Substitutions in a minibinder against a Pseudonocardiaceae thiolation domain protein

The target is an amino acid thiolation domain containing protein from Pseudonocardiaceae, and the sequence used may be a single domain of it. Its site is a mostly helical, hydrophobic patch with charged residues around the edge.

Target sequence: MARDTVLEQVEQCWRGVAPDPDLVPAPDENLFRGDVDSFVFIQFVRALGARFQVELPLVEIFENPTFRTVADCIGRTGE

Starting binder, 89 residues: SKAFRIDTSAVFDIIDAAREDPEEAFDRSLRIIMRNLSDDVRERFRKAYRAFKKRIAKDPYGTRRKILGFILRVILRAALIAKKRAEKQ

Structure prediction before any mutation:
């Protein structure tokens, strides 16, 4: 039985903003690789904040911009 | 004057403006950068900005998003540096 994890929801949100939804970064992969620009990154963080009803720390996430960092931030504010 | 601060809503406003009024988005992002630079760094940035503007004029379509993306990354990096400096005090 599959479960929705925070990480799975983060990946789902990424597909909604990314220019190529079939190219999903690994959880520890830097989100600024390739053709991903700051617009995609900022829209991604904003969309996640809306989805989880939390204010995500944009600058902290930018320091190490990975799915895992975002998921950790969501878990920290959700607890 | 004490520390560079970035208002997340200002960043979101730039993103929203970029879609309908890219020149306004560019001006907003530039004002944030220029306001928060020291005088000597500001002058070096102006030189780079003038060269950058000439390239935009040659390819105004399609490159504005890339340029805004680069500027937004610069803004985020400056905010990160300021955050780290505040944490060291």
């Amino acid at each position: 039985m599959a479960r929705d994890t925070v990480l799975e929801q983060v990946e789902q949100c990424w597909r909604g903003v990314a220019p190529d939804p079939d190219l999903v970064p690994a959880p520890d992969e830097n989100l600024f690789r390739g053709d991903v620009d700051s617009f995609v990154f900022i829209q991604f963080v904003r969309a996640l904040g809306a989805r989880f009803q939390v204010e995500l720390p944009l600058v902290e996430i930018f320091e190490n911009p990975t799915f895992r960092t975002v998921a950790d931030c969501i878990g920290r504010t959700g607890e | 004057s004490k520390a560079f601060r970035i208002d997340t809503s200002a960043v979101f406003d730039i993103i929203d403006a970029a879609r309908e009024d890219p020149e306004e988005a560019f001006d907003r992002s530039l004002r944030i950068i220029m306001r928060n630079l020291s005088d000597d760094v500001r002058e070096r940035f102006r030189k780079a900005y003038r060269a950058f503007k000439k390239r935009i004029a040659k390819d105004p379509y399609g490159t504005r998003r890339k340029i805004l993306g680069f500027i937004l990354r610069v803004i985020l990096r400056a905010a990160l540096i300021a955050k780290k400096r505040a944490e060291k005090q």

Every structure here is computed, and every statement about binding comes from a prediction rather than a measurement.

Target residues F39, F41, I42, L58, V59 and F62 form the patch. The starting binder covers it with V11, F12, I15 and A18 from helix 1, and L68, L72, R73, L76, A79 and L80 from helix 4. Binder D16, R65 and K84 form salt bridges with target R46, D37 and E63, respectively. All substitutions are in the binder, and each design is made from the running best and compared with it.

The first design is F12->Y/R73->D, and its predicted consequence for complex formation is a gain. In helix 1, Y12 lies against target I42 and R46, as the phenylalanine did. In helix 4, position 73 gives up its contacts with target F32 and F62, and the short aspartate accepts a hydrogen bond from target S38. Binder G69 loses its backbone hydrogen bond to that serine, while binder R77 now meets target F62. The new polar pairing may help, but neither substitution is tested alone. Both are carried forward.

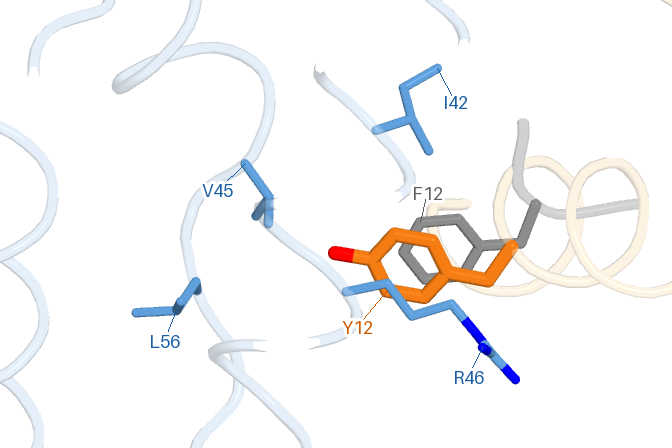
F12->Y beside target I42, V45, R46 and L56, with the old side chain in gray, the new one in orange and target residues in blue. In every panel, a dashed line is a polar contact in that particular model; a bond that most other predictions lack is treated as absent in the text.

The Y12->M variant is predicted to be an affinity-reducing change. Methionine keeps the contact with target R46 but loses target I42, and binder L72 picks up target S38. A broad ring probably spans the two target side chains better than a narrow, flexible chain does. Y12 stays.

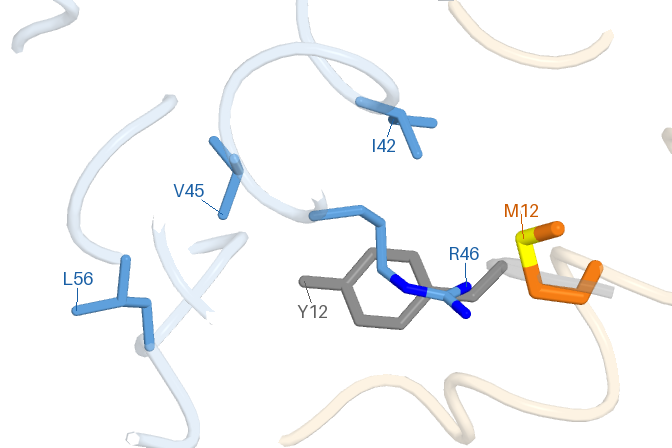
Y12->M with target I42, V45, R46 and L56.

Adding A18->V/K84->G is expected to make binding weaker. In helix 1, A18 sits against target F39, which the larger valine only grazes. In helix 4, glycine removes both the packing and the salt bridge of K84 with target E63, and it is also a poor helix former. Either change could account for the loss, and neither is kept.

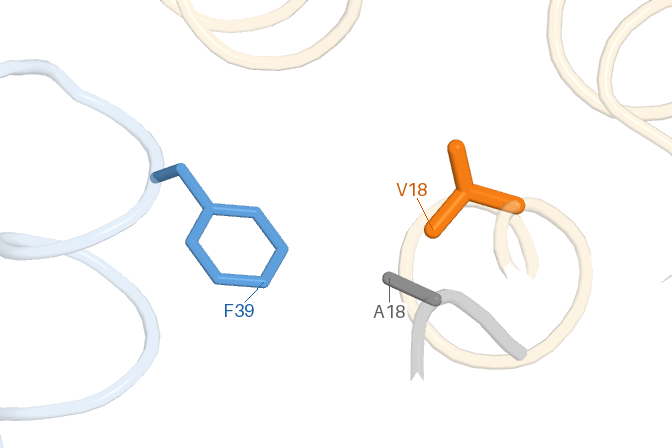
A18->V next to target F39.

For I15->L/A79->M, the computed effect on complex formation is about neutral. L15 touches the same target residues as isoleucine, F39, I42 and Q43, and M79 meets target V59 as alanine did. Binder T8 gains a contact with target L58. Both positions seem to accept another hydrophobic side chain, at least in combination, but the running best is unchanged.

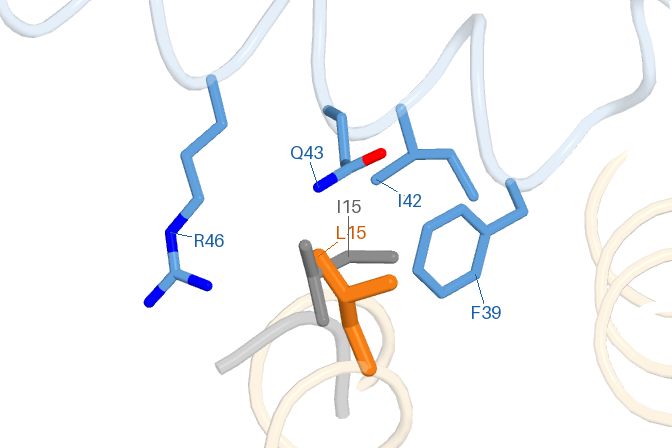
I15->L among target F39, I42, Q43 and R46.

The R77->Q variant is predicted to reduce affinity sharply. Glutamine still rests on target F62 from helix 4, but farther along that helix K84 loses its salt bridge with target E63. That may contribute, although the contacts at position 77 itself do not explain so large a drop. The design is set aside.

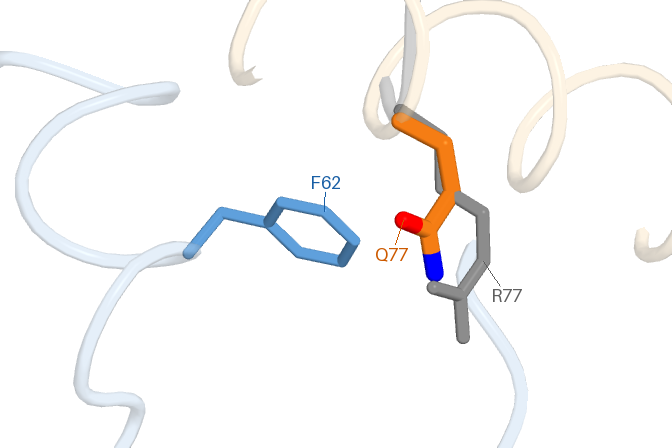
R77->Q beside target F62.

Adding P60->S/R77->Q should, by prediction, make binding tighter. Position 60 lies in a binder loop and has no lasting contact with the target as either proline or serine, while Q77 again meets target F62. Since the previous design differs only at position 60, the serine is what makes the difference when Q77 is present. Releasing proline's backbone constraint may let the helices settle differently, though the contacts do not show this. The pair joins the running best.

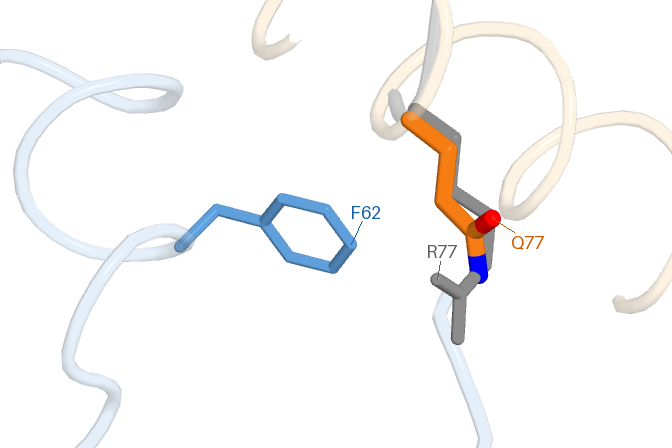
R77->Q, made here alongside P60->S, with target F62.

With R65->N/Q77->H, the modelled consequence for complex formation is a large loss. R65 in helix 4 does two jobs, pairing with target D37 and lying against target F39. The short, neutral asparagine only brushes the aspartate. H77 keeps the contact with target F62, but binder I6, A18 and L80 lose target V59, F39 and F62, respectively. Removing the arginine is the likelier cause, although it is not isolated. Neither substitution is retained.

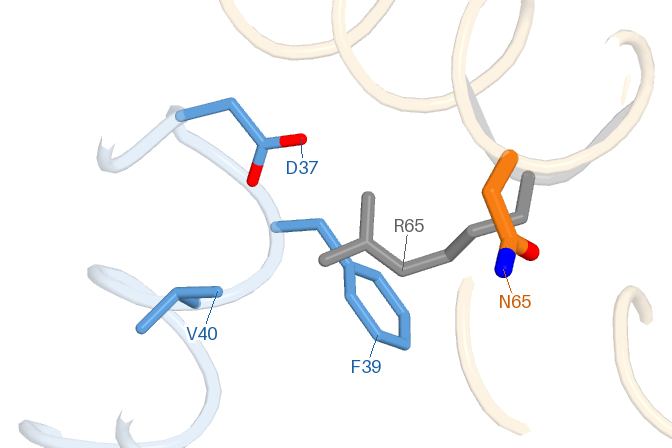
R65->N near target D37, F39 and V40.

The R65->Q/G69->A variant is computed to be strongly affinity-reducing. It yields no reliable bound arrangement, so its contacts are unknown. Glutamine lacks the charge that R65 offers target D37. G69, one turn along helix 4, skims target D37, S38 and F39, where even a methyl group might crowd the surface. The running best keeps R65 and G69.

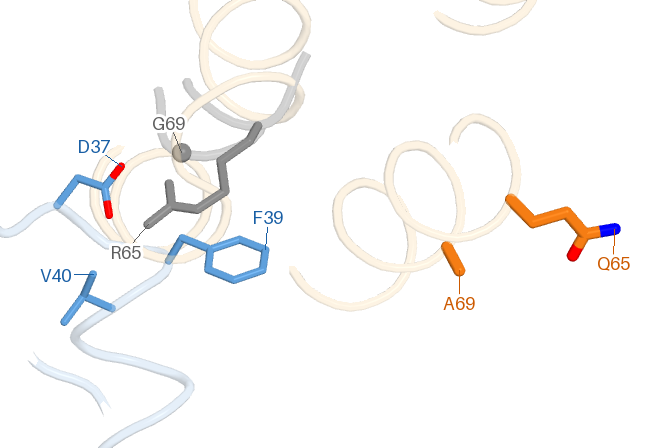
R65->Q/G69->A laid onto the earlier design's pose, with target D37, F39 and V40.

Adding T8->A is predicted to make binding much weaker. T8 in helix 1 has only a glancing contact with target L58, and alanine an equally faint one with target E55. The larger changes lie farther along the helix, where V11 loses target I42, and both I15 and A18 lose target F39. Binder L72 gains target S38. Threonine may help position helix 1, which would explain why a residue with so little direct contact matters. T8 stays.

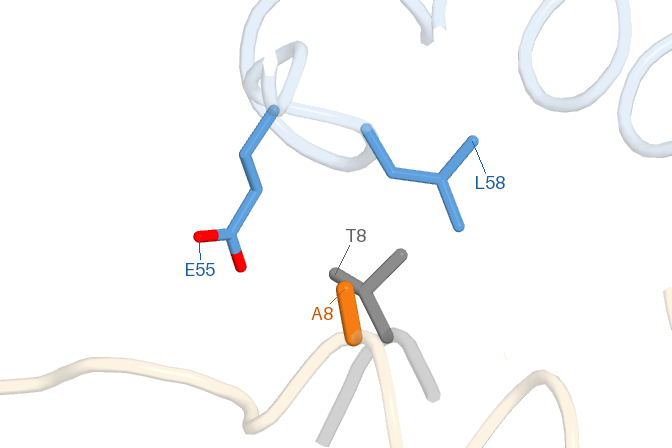
T8->A with target E55 and L58.

For L76->F/L80->I, the predicted result for complex formation is a loss. L76 in helix 4 sits among target F41, I42, L58 and F62, and phenylalanine trades the first of these for target V59. I80 keeps target F62 and E63 but gives up V59. Binder T8 and Y12 gain target L58, while binder Q77 loses target F62. Both new residues are hydrophobic, so shape is the probable difficulty. The leucines remain.

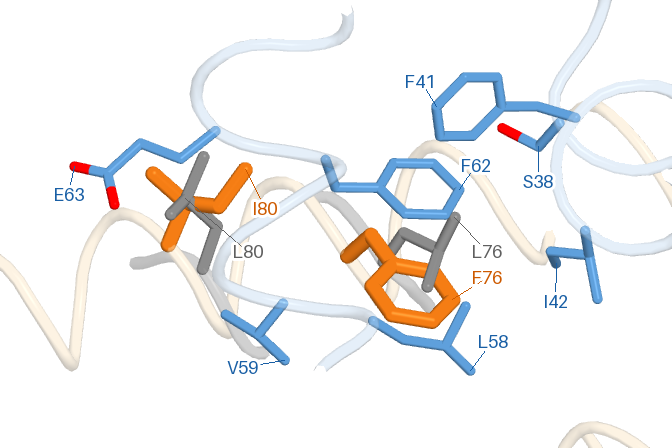
L76->F/L80->I among target S38, F41, I42, L58, V59, F62 and E63.

The L76->M/L80->Y variant is expected to lower affinity greatly. The binder cannot be placed on the target with confidence. A flexible methionine may fill the center of the patch less snugly than L76, and tyrosine may be too bulky for the place of L80 beside target V59, F62 and E63. Neither is carried forward.

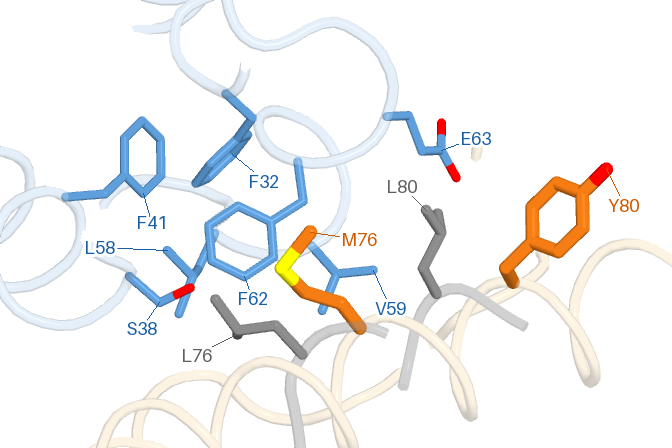
L76->M/L80->Y with target F32, S38, F41, L58, V59, F62 and E63.

Adding D16->L should make modelled binding far weaker. D16 in helix 1 forms a salt bridge with target R46, which leucine cannot do, and no dependable pose emerges. As a single substitution, this points to the carboxylate as an important anchor at the edge of the patch. D16 is retained.

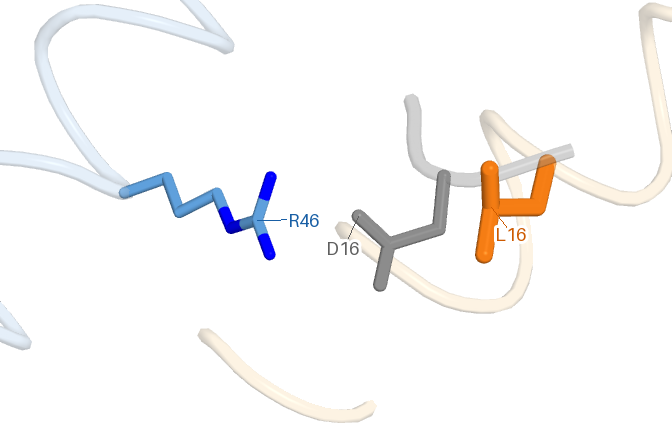
D16->L beside target R46.

With G69->R/L76->F, the computed consequence for complex formation is a large loss. How this variant would sit is uncertain. Arginine puts a long, charged chain where glycine passes close to target D37, S38 and F39, and phenylalanine enlarges a residue already surrounded by target side chains. The earlier design containing F76 still had a defined pose, which casts suspicion on R69 without isolating it. The running best stands.

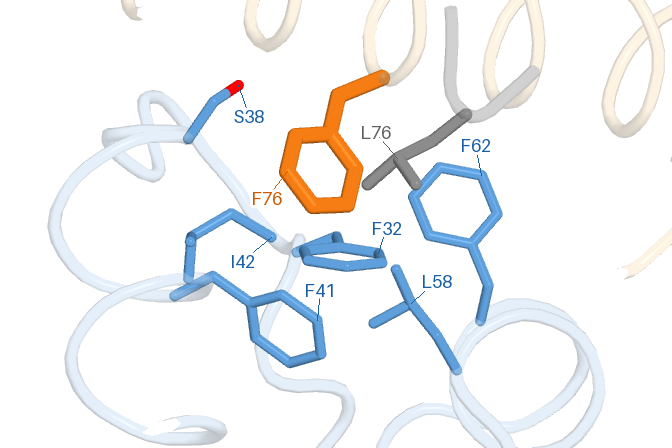
L76->F among target F32, S38, F41, I42, L58 and F62.

The A18->Q/R65->Y variant is predicted to be a strongly affinity-reducing change. Both original residues touch target F39, and the variant gives no trustworthy pose for comparison. Glutamine probably needs more room than position 18 offers, and tyrosine cannot replace the salt bridge to target D37. Both are dropped.

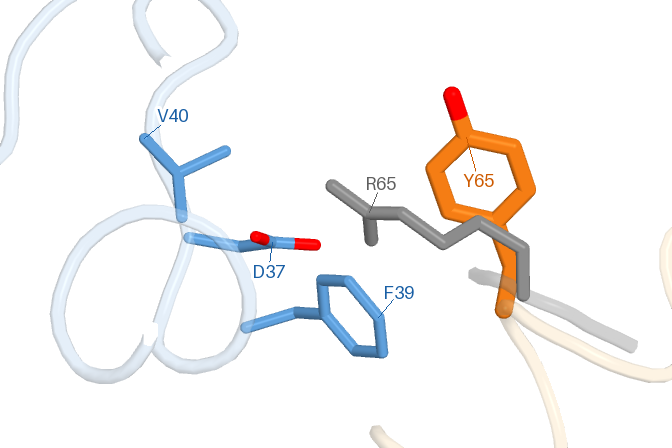
R65->Y laid onto the earlier design's pose, with target D37, F39 and V40.

Adding I15->K/A18->L is expected to weaken binding greatly. Here too the bound arrangement is unresolved. Lysine would bring a charge to where I15 meets target F39, I42 and Q43, a largely nonpolar spot, and leucine may crowd target F39. The running best keeps I15 and A18.

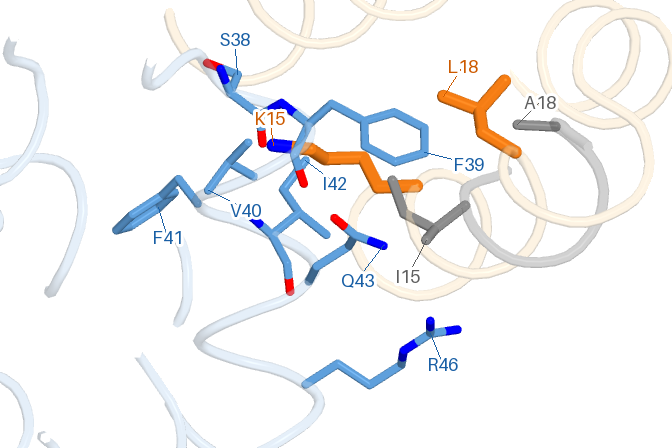
I15->K/A18->L laid onto the earlier design's pose, with target S38, F39, V40, F41, I42, Q43 and R46.

For L30->V, the predicted consequence for complex formation is a gain. Position 30 is in helix 2, and neither residue has a sustained contact with the target, so the contacts do not explain the result. The smaller side chain may adjust the binder's internal packing behind its binding helices. V30 is carried forward.

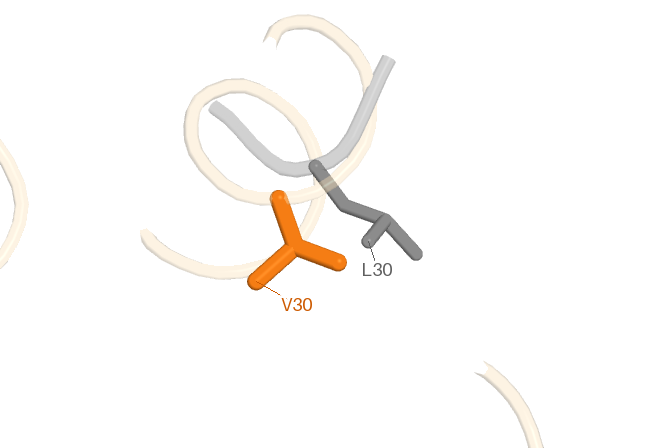
L30->V, with no target residue near enough to be drawn.

The V11->F/K84->R variant is computed to reduce affinity severely. V11 in helix 1 lies against target I42 and L58, and K84 against target E63, but neither replacement holds a contact with the target. The binder shifts, its I6 leaves target V59, and its Y12 loses a backbone hydrogen bond with target R46. The ring may be too large for the space valine fills, though the two substitutions cannot be separated. Neither is kept.

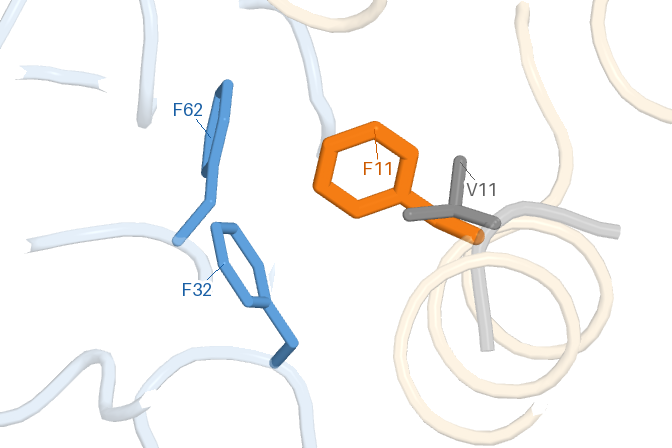
V11->F with the old binder laid onto the new pose, showing target F32 and F62.

The best design overall carries F12->Y/L30->V/P60->S/R73->D/R77->Q. It is predicted to bind far better than the starting binder, and its interface is modelled with confidence.

Final sequence: SKAFRIDTSAVYDIIDAAREDPEEAFDRSVRIIMRNLSDDVRERFRKAYRAFKKRIAKDSYGTRRKILGFILDVILQAALIAKKRAEKQ

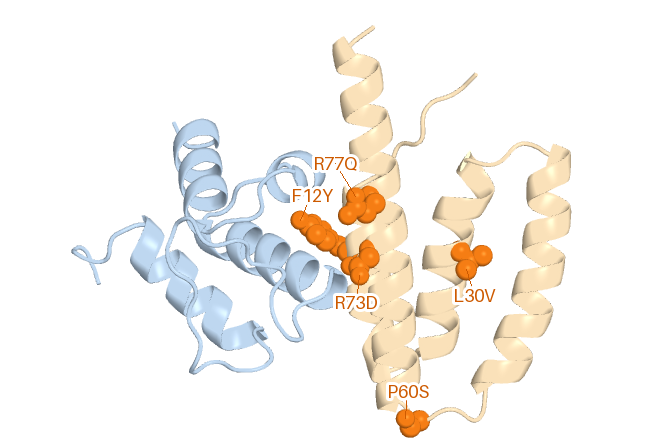
The whole final complex, with the target in pale blue, the binder in pale orange and side chains that differ from the start as orange spheres.

The predictions favor a binder that covers this target's patch with mostly modest-sized hydrophobic side chains. Binder I15, A18, L68 and L72 surround target F39, V11 and the ring of Y12 meet target I42, and L76, A79 and L80 cover the region around target L58, V59 and F62. At the rim they favor complementary polar groups: an acid at binder position 16 for target R46, an arginine at 65 for target D37, an aspartate at 73 for target S38, and lysines near target E63, where binder K83 makes the salt bridge in the final design and K84 lies alongside. Positions with little or no direct contact also count, with T8, V30 and S60 preferred, and Q77 favored only together with S60.

The predictions argue against removing the acid at binder position 16, the ring at 12 or the threonine at 8. On the less certain evidence of paired substitutions, they also argue against replacing R65, K84 or the leucines at 76 and 80, putting a charge at 15, and adding bulk at 11, 18 or 69.